# Mutations in an antibody Fv modelled against a bacterial WYL domain-containing protein

The surface covered by the binder was a stretch of β-strands and adjoining loops on a bacterial WYL domain-containing protein, displaying aromatic, aliphatic and charged side chains. All structures and binding effects described here were computed, and only experiment could confirm them.

Target sequence: MLEHIQEKISVITKYDKTTNSVMPVKIRWQGRDYMMKKLAYYHKIRQGRVIQHIFHVTDGNLDFRLRMDSDLLSWTLEEVTDGTPT

Starting Fv: VH: QVQLVQSGAEVKKPGSSVKVSCKASGGTDDGFNISWVRQAPGQGLEWMGGIQRGFGITNYAQKFQGRVTITADESSAYMELSSLRSEDTAVYYCATNEYPSLREALWYWGQGTLVTVSS VL: DIQMTQSPSTLSASVGDRVTITCRASQNIYKILAWYQQKPGKAPNLLIYKASKLLTGVPSRFSGSGSGTEFTLTISSLQPDDLATYYCQQFNEDETFGQGTKVEVK

The two are predicted to dock like this:
């Protein structure tokens, strides 16, 4: 299963000063909360003057691709998958 | 699709250090996570540590904490093991996940680097 | 530290036999587990990820199952090409391996 989404979501993050890193730890999507167990991958994409931060996180059952806009500080859920190859 | 090419075999004396390199090619430019795995002669696979390139976060197996250092640049990762002993004689592999998938596993493996520690 | 205990250490079977290899995690790893095949002198090859997802190109006689702390790799009908050592690996916390299972032809 792979779902392409473009939906703004609520996200709780943690910042760790020792690693200077950010991890989404909880998201709310479709009225349900998902607790993230692992940040699998992080990278940045430049769109004009704005940096989009891309987080690949998992709750252990589903994988989520999240995008954070550095100017608006808004979070968008872009993809949800169960890890099945496409 | 992703190819990992490691540096050549090395012979080292006890107490010295070794640095093995791992060059990635053929994947995306966004980066990838690199894990280091070793295998002593006749033994099983042993995870040593890894690096998450995005934030530069490293994780080390407790057994190697303090002796191993993993670093990376744009195309390569490096594993340095210090205070070498004869039991560190092994084949050292680098391996990575298929990007951009969150399919956690070591999809691509380097060819291995034999490190021999002898007097 | 999550410890992975793999059994048996060595398994002798005939061609055509059903072979089952078990991995037990010391704590819940959900489904964050992979299986590898390794032949002598070669790097390991990935067979299964996320406990049960078969990699494209891996023969369908291979299957994986389990979640939580108990996982199995099954070969439904052993072939000569399947003689190898098999490893499980968890990715929930660090990336620890089981000790391996060597599969031999009786």
């Amino acid at each position: 299963m792979l779902e392409h989404i473009q939906e703004k979501i609520s996200v709780i993050t943690k910042y760790d000063k020792t690693t200077n890193s950010v991890m989404p730890v909880k998201i709310r999507w479709q009225g349900r909360d998902y607790m993230m167990k692992k940040l699998a991958y992080y990278h940045k994409i430049r769109q004009g003057r704005v940096i989009q931060h891309i987080f690949h996180v998992t709750d252990g059952n589903l994988d989520f691709r999240l995008r954070m806009d550095s100017d608006l500080l808004s979070w968008t859920l872009e993809e949800v998958t169960d890890g099945t190859p496409t | 699709q992703v190819q990992l090419v490691q540096s050549g075999a090395e012979v080292k004396k006890p107490g010295s250090s070794v640095k093995v390199s791992c060059k990635a090619s053929g994947g995306t430019d966004d980066g990838f996570n690199i894990s280091w795995v070793r295998q002593a002669p006749g033994q099983g696979l042993e995870w040593m540590g890894g690096i998450q390139r995005g934030f530069g976060i490293t994780n080390y197996a407790q057994k190697f904490q303090g002796r191993v250092t993993i670093t990376a640049d744009e195309s390569s990762a490096y594993m340095e093991l210090s205070s070498l002993r004869s039991e560190d004689t092994a084949v050292y592999y680098c391996a990575t996940n298929e990007y951009p998938s969150l399919r956690e596993a070591l999809w691509y493996w380097g060819q291995g680097t034999l490190v021999t520690v002898s007097s | 530290d999550i410890q992975m205990t793999q059994s048996p250490s060595t398994l002798s079977a005939s061609v055509g036999d059903r072979v089952t290899i078990t991995c037990r995690a010391s704590q819940n790893i959900y489904k964050i587990l992979a299986w590898y095949q390794q032949k002598p002198g070669k790097a390991p090859n990935l067979l299964i990820y996320k406990a049960s997802k078969l990699l494209t190109g891996v023969p369908s006689r291979f299957s994986g199952s389990g979640s939580g702390t108990e996982f199995t790799l099954t070969i439904s009908s052993l072939q000569p090409d399947d003689l190898a050592t098999y490893y499980c690996q968890q990715f929930n916390e660090d990336e620890t391996f089981g000790q391996g299972t060597k599969v031999e032809v009786k």

Binder residues are labelled VH or VL and numbered sequentially along each chain. Each mutant was made from, and compared with, the best design so far, termed the template. The first template was the starting Fv, which had no reliable modelled position on the target.

## The heavy-chain loops and CDR-L3

The mutant combining VH Phe32 to Val (CDR-H1) and VH Gly54 to Ala (CDR-H2) was predicted to bind less tightly than the template. Neither design docked convincingly, so no contacts could explain the difference.

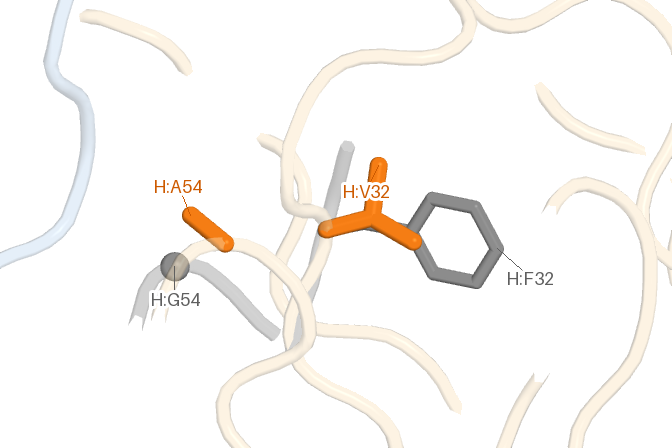
VH Phe32 to Val and Gly54 to Ala, with the old binder laid onto the new pose and no target residue near enough to draw; in close-ups, old side chains are gray, new ones orange and target residues blue. Dashes in these pictures mark polar contacts in a single prediction; the text counts only contacts that most of the models share.

With the template as the baseline, VH Glu104 to Leu (CDR-H3) plus VL Phe91 to Ser (CDR-L3) raised predicted affinity. A credible complex emerged, in which VH Leu104 packed against target Lys38, Ala40 and Thr58, and VL Ser91 made a backbone hydrogen bond to target Lys38. Leucine probably suited this patch of methyl and methylene groups better than a carboxylate, although the two mutations were not separated. Both were carried forward.

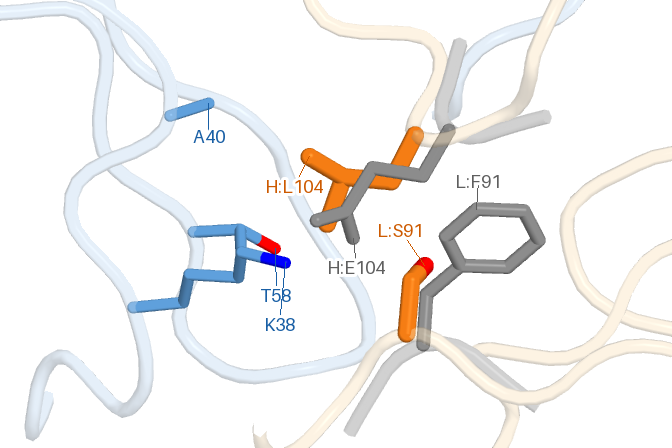
VH Glu104 to Leu and VL Phe91 to Ser, with target Lys38, Ala40 and Thr58.

The CDR-H3 mutant VH Ser101 to Gly with VH Leu102 to Tyr showed better computed binding. VH Ser101 had made no stable contact, and glycine only grazed target Ala40, Tyr41 and His56. VH Tyr102 kept the leucine's packing on target His56 and Asp63, reached Thr81 and hydrogen-bonded to Glu79. A ring tipped with a hydroxyl plausibly suited this partly polar site. Although VH Tyr99 lost a hydrogen bond to target His43, the pair entered the template.

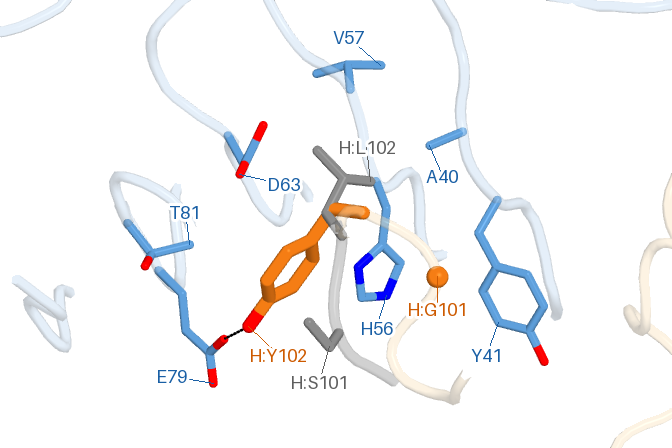
VH Ser101 to Gly and Leu102 to Tyr, with target Ala40, Tyr41, His56, Asp63, Glu79 and Thr81.

## CDR-H2 and accompanying loop positions

The VH Gly54 to Thr mutant was modelled as a far worse binder than the template. The glycine had lightly touched target Tyr42, whereas with threonine the Fv could no longer be placed reliably. This suggested that the position had little room for a side chain, or needed a backbone conformation that favors glycine.

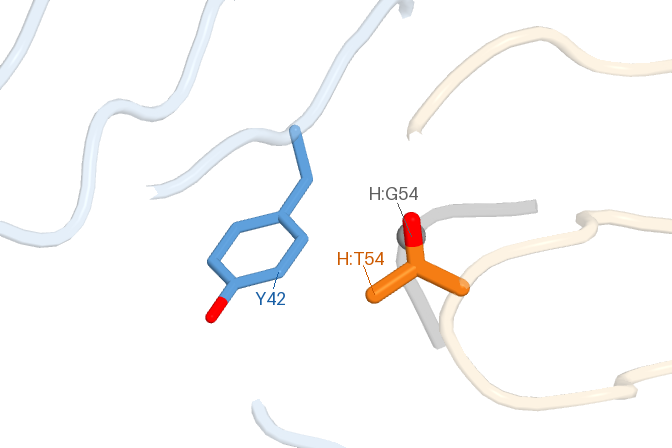
VH Gly54 to Thr beside target Tyr42.

Taken together, VH Phe55 to Ser (CDR-H2) and VL Tyr30 to Ile (CDR-L1) were expected to make binding much weaker. VH Phe55 had rested on target Ser21, Val22, Leu39, Tyr42 and Phe55, and VL Tyr30 on target Lys37 and Gly60. The mutant had no dependable docking. Serine could hardly cover such a hydrophobic patch, but the loss of either ring may have contributed.

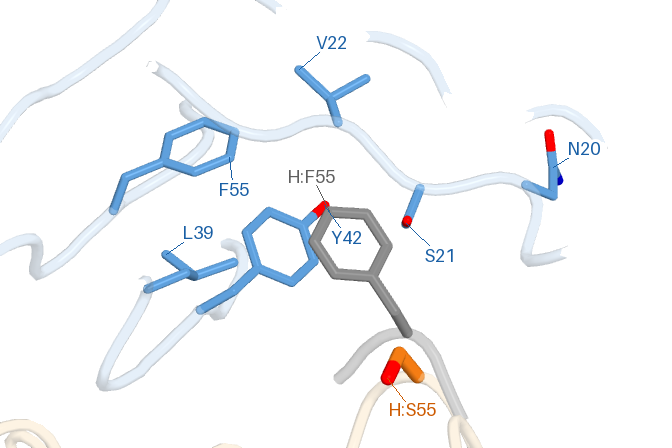
VH Phe55 to Ser, laid onto the earlier pose, with target Ser21, Val22, Leu39, Tyr42 and Phe55.

Relative to the template, VH Asp29 to Ser (CDR-H1) with VH Gly54 to Thr sharply lowered predicted affinity. VH Asp29 had hydrogen-bonded to target Tyr41 and packed against His43, and the mutant's placement was uncertain. Because the threonine had done as much by itself, little could be learned about the serine.

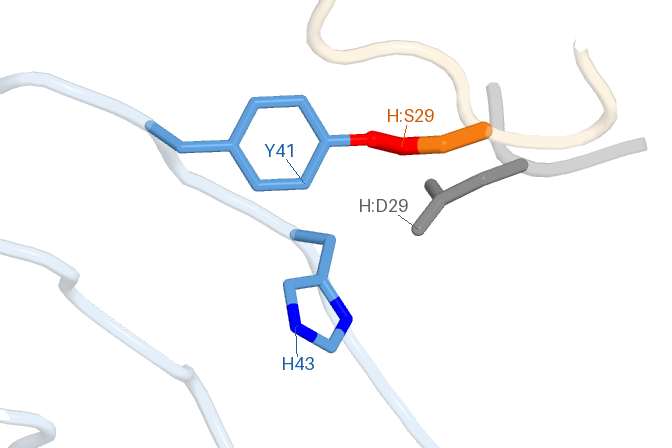
VH Asp29 to Ser, with target Tyr41 and His43.

The mutant carrying VH Gly54 to Trp and VH Tyr102 to Ser showed far poorer computed binding. No trustworthy complex formed. Tryptophan may have crowded target Tyr42, and serine was probably too short to replace the tyrosine's packing and its bond to target Glu79. Either could have been responsible.

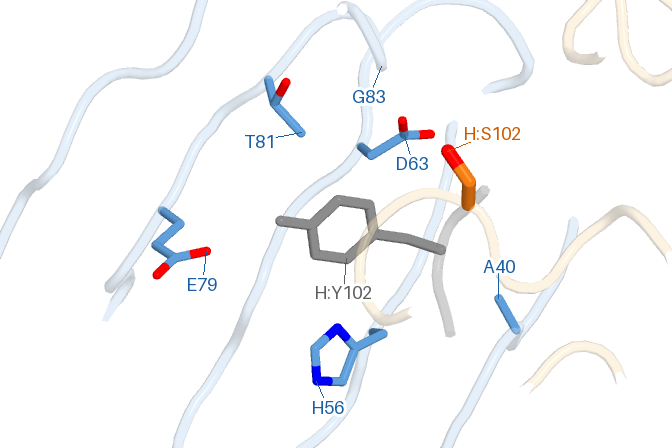
VH Tyr102 to Ser, laid onto the earlier pose, with target His56, Asp63, Glu79 and Thr81.

## The light-chain side of the interface

The framework mutant VL Tyr49 to Met was predicted to be about as good a binder as the template. Methionine preserved packing on target Pro85 but lacked the hydroxyl that had bonded to the backbone of target Gly83. Also lost were the packing of VH Tyr99 on target Tyr41 and the bonds from VH Tyr102 and VL Ser91 to target Glu79 and Lys38. The contacts did not explain why these losses cost so little, and the tyrosine was retained.

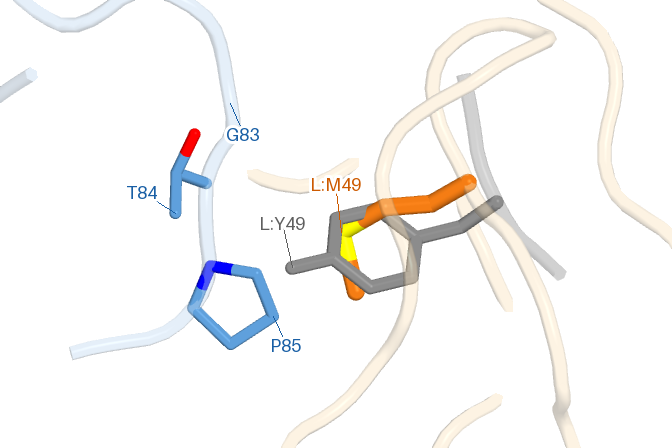
VL Tyr49 to Met, with target Gly83, Thr84 and Pro85.

Taken alone, VL Ile32 to Leu (CDR-L1) was expected to give tighter binding than the template. Both isomers packed against target Gly60, so the contacts offered no clear reason. Moving the branch point away from the backbone may have improved the fit to this target loop. The leucine was carried forward.

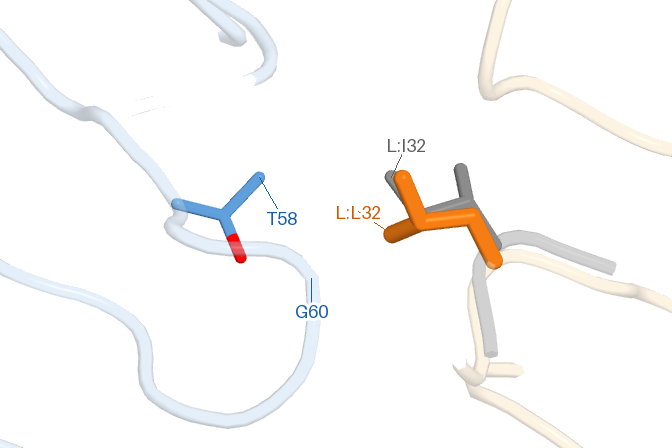
VL Ile32 to Leu, with target Thr58 and Gly60.

Against this new template, VL Asn92 to Ser with VL Asp94 to Gly (both CDR-L3) raised computed affinity. The asparagine had brushed target Lys37 and Lys38, and the aspartate Lys38; their replacements each just touched Lys38. No new bond accounted for the gain, though smaller residues may have let the loop settle more easily. Both were adopted.

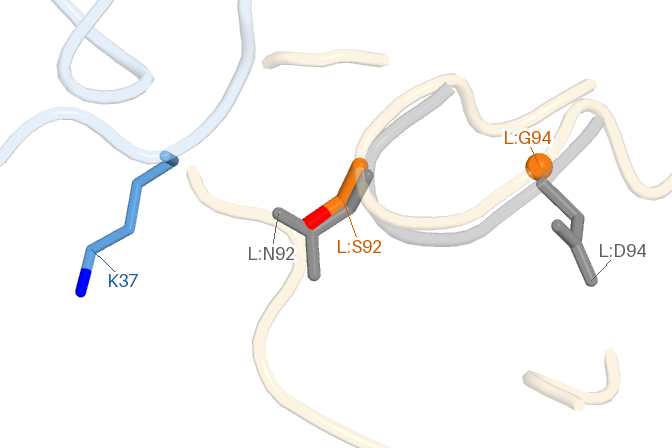
VL Asn92 to Ser and Asp94 to Gly, with target Lys37.

## Loops facing the target strand from Lys37 to His43

The CDR-H3 mutant VH Asn97 to Trp with VH Gly101 to Thr showed poorer predicted binding. The tryptophan exchanged a slight contact with target Ala40 for packing on Lys38, while the threonine lost the glycine's light contacts with target Ala40, Tyr41 and His56. VH Leu104 gained packing on target Thr58, but VL Glu95 lost its salt bridge to target Lys38, and VL Lys50 its bond to the backbone of target Asp82. The added bulk may have displaced these polar pairings.

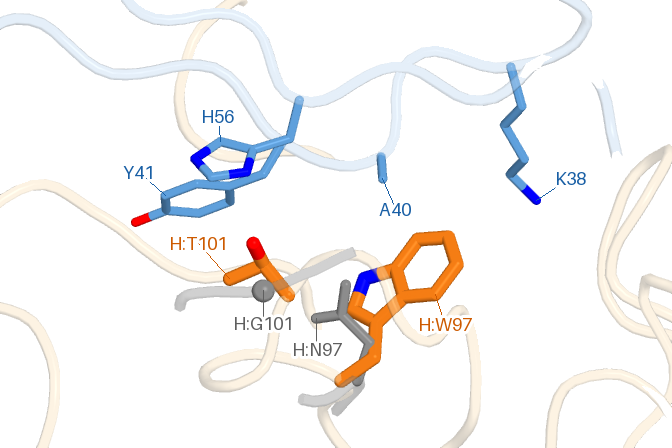
VH Asn97 to Trp and Gly101 to Thr, with target Lys38, Ala40, Tyr41 and His56.

The mutant pairing VH Gly54 to Val with VH Leu104 to Tyr was computed to be a far worse binder than the template. Valine packed on target Tyr42, and the tyrosine kept target Ala40 but traded Lys38 for Thr58 and Asp63. VH Asp29 gained a hydrogen bond to target Tyr41, and VH Arg103 packing on Ala40. However, VH Asp30, Asn33 and Phe55 came away from target His43, Tyr41 and Leu39, respectively. The larger residues seemed to shift the loops, but the tyrosine's share could not be judged.

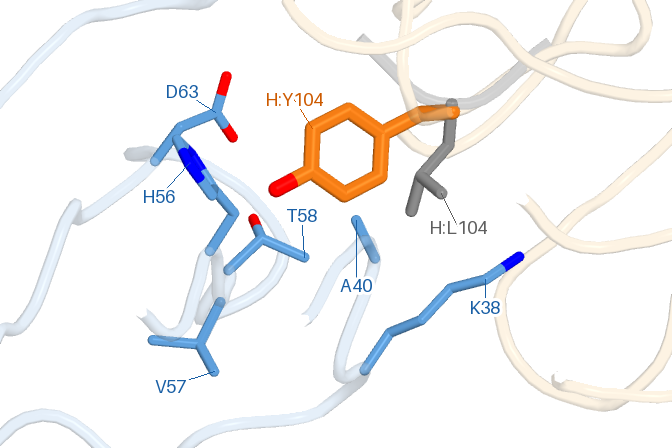
VH Leu104 to Tyr, with target Lys38, Ala40, Thr58 and Asp63.

On its own, VH Tyr99 to Trp (CDR-H3) was expected to bind about as tightly as the template. The tyrosine had packed on target Tyr41, whereas tryptophan found no lasting contact, implying that this packing contributed little. The template was unchanged.

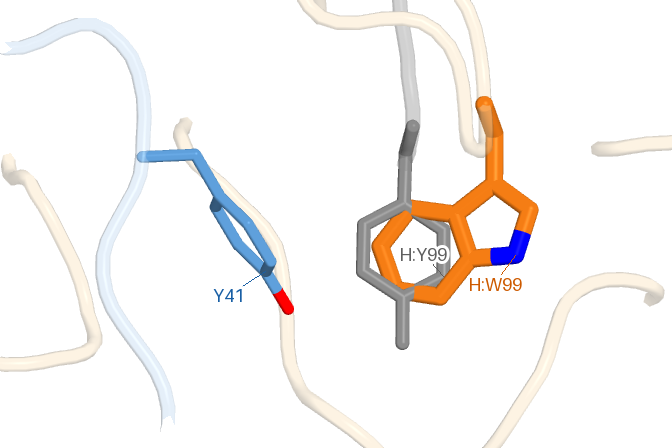
VH Tyr99 to Trp beside target Tyr41.

Compared with the template, VH Gly54 to Arg plus VL Ser92 to Phe greatly lowered modelled affinity. Arginine packed on target Tyr42 but brought its positive charge close to target Lys44, while phenylalanine packed on target Lys37 in place of the serine's slight contact with Lys38. VH Asp29 gained a bond to target Tyr41, yet VH Gly31 and Asn33 lost their hold on that residue, and VH Asp30 left target His43. Charge repulsion may have compounded the difficulty of accommodating any side chain at VH position 54.

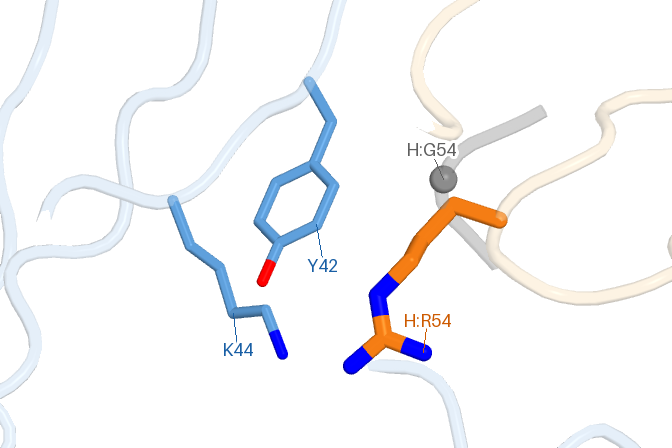
VH Gly54 to Arg, with target Tyr42 and Lys44.

## The CDR1 loops and CDR-H2

The mutant with VH Gly31 to Leu (CDR-H1) and VL Leu32 to Tyr showed much poorer predicted binding. VH Gly31 had made a backbone hydrogen bond to target Tyr41, and VL Leu32 had lain against target Gly60. The mutant could not be docked with confidence, perhaps because one or both of these close approaches could not take a larger residue.

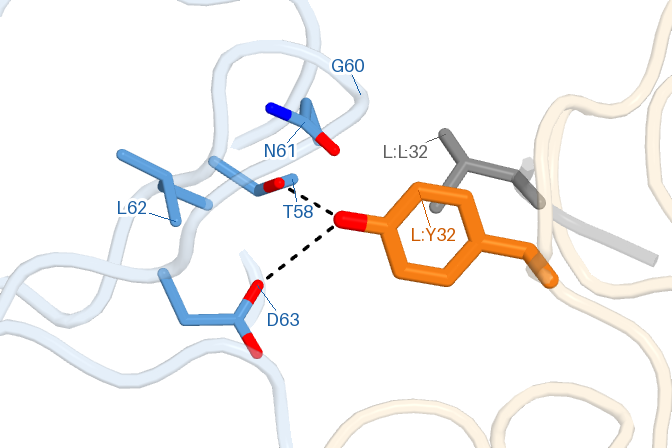
VL Leu32 to Tyr, with target Thr58, Gly60, Asn61 and Asp63.

The VH Gln52 to Val mutant (CDR-H2) was predicted to be a far worse binder than the template. Both residues made only marginal contact with target Leu39, and the one loss was a salt bridge in the other chain, from VL Lys53 to target Asp82. The contacts did not explain so large an effect; glutamine may have helped to shape the loop.

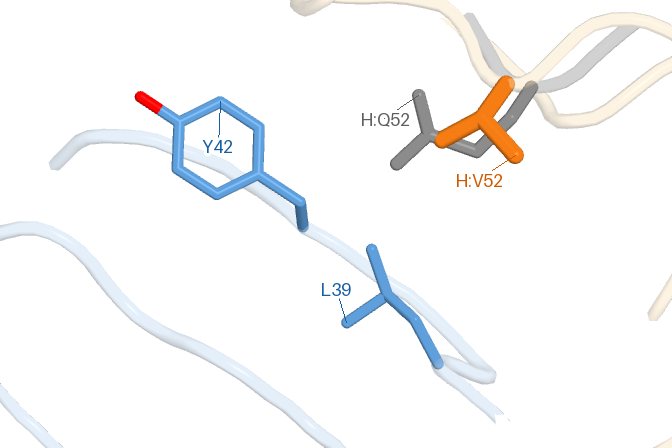
VH Gln52 to Val, with target Leu39 and Tyr42.

Together, VH Phe55 to Ile and VL Lys31 to Glu (CDR-L1) were expected to weaken binding. Isoleucine still touched target Ser21 and Tyr42 but no longer reached target Leu39 or Phe55. Glutamate kept the main-chain bond to target Gly60 but lost the lysine's bond to Asn61. VH Asp30 and Asn33 also lost packing on target His43 and Tyr41, and the VL Lys53 salt bridge to target Asp82 broke. Reduced hydrophobic cover and a negative charge near an acidic surface were both plausible causes.

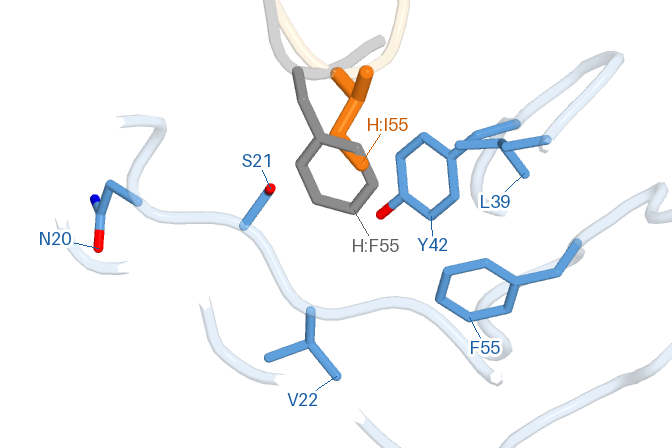
VH Phe55 to Ile, with target Ser21, Leu39, Tyr42 and Phe55.

## The interface as a whole

The best design carried VH Ser101 to Gly, Leu102 to Tyr and Glu104 to Leu, with VL Ile32 to Leu, Phe91 to Ser, Asn92 to Ser and Asp94 to Gly. It was predicted to bind far better than the starting Fv, through a confidently modelled interface.

Final Fv: VH: QVQLVQSGAEVKKPGSSVKVSCKASGGTDDGFNISWVRQAPGQGLEWMGGIQRGFGITNYAQKFQGRVTITADESSAYMELSSLRSEDTAVYYCATNEYPGYRLALWYWGQGTLVTVSS VL: DIQMTQSPSTLSASVGDRVTITCRASQNIYKLLAWYQQKPGKAPNLLIYKASKLLTGVPSRFSGSGSGTEFTLTISSLQPDDLATYYCQQSSEGETFGQGTKVEVK

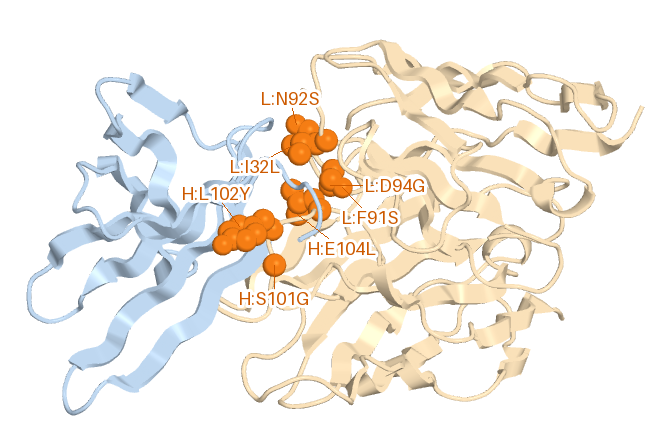
The final complex, with the target pale blue, the binder pale orange and side chains that differ from the start as orange spheres.

The predictions favored an aromatic ring at VH 55 over target Leu39, Tyr42 and Phe55, tyrosine at VH 102 reaching target His56 and Glu79, and leucine at VH 104 against target Lys38 and Ala40, although each was varied only alongside other mutations. Leucine was preferred at VL 32 against target Gly60, as were small residues at VL 91, 92 and 94 and VH 101.

Polar contacts completed the modelled interface. VH Gly31 and Asn33 bonded to target Tyr41 and Ala40, and VL Lys31 to target Gly60 and Asn61. VL Lys50, Lys53 and Glu95 paired with target Asp63, Asp82 and Lys38, respectively, pointing to a preference for complementary charges. VH 99 and VL 49 each tolerated the substitution tried.

The predictions argued against replacing VH Gln52 with valine, and most consistently against replacing VH Gly54: every mutant with a side chain there fared worse, even when it gained packing on target Tyr42.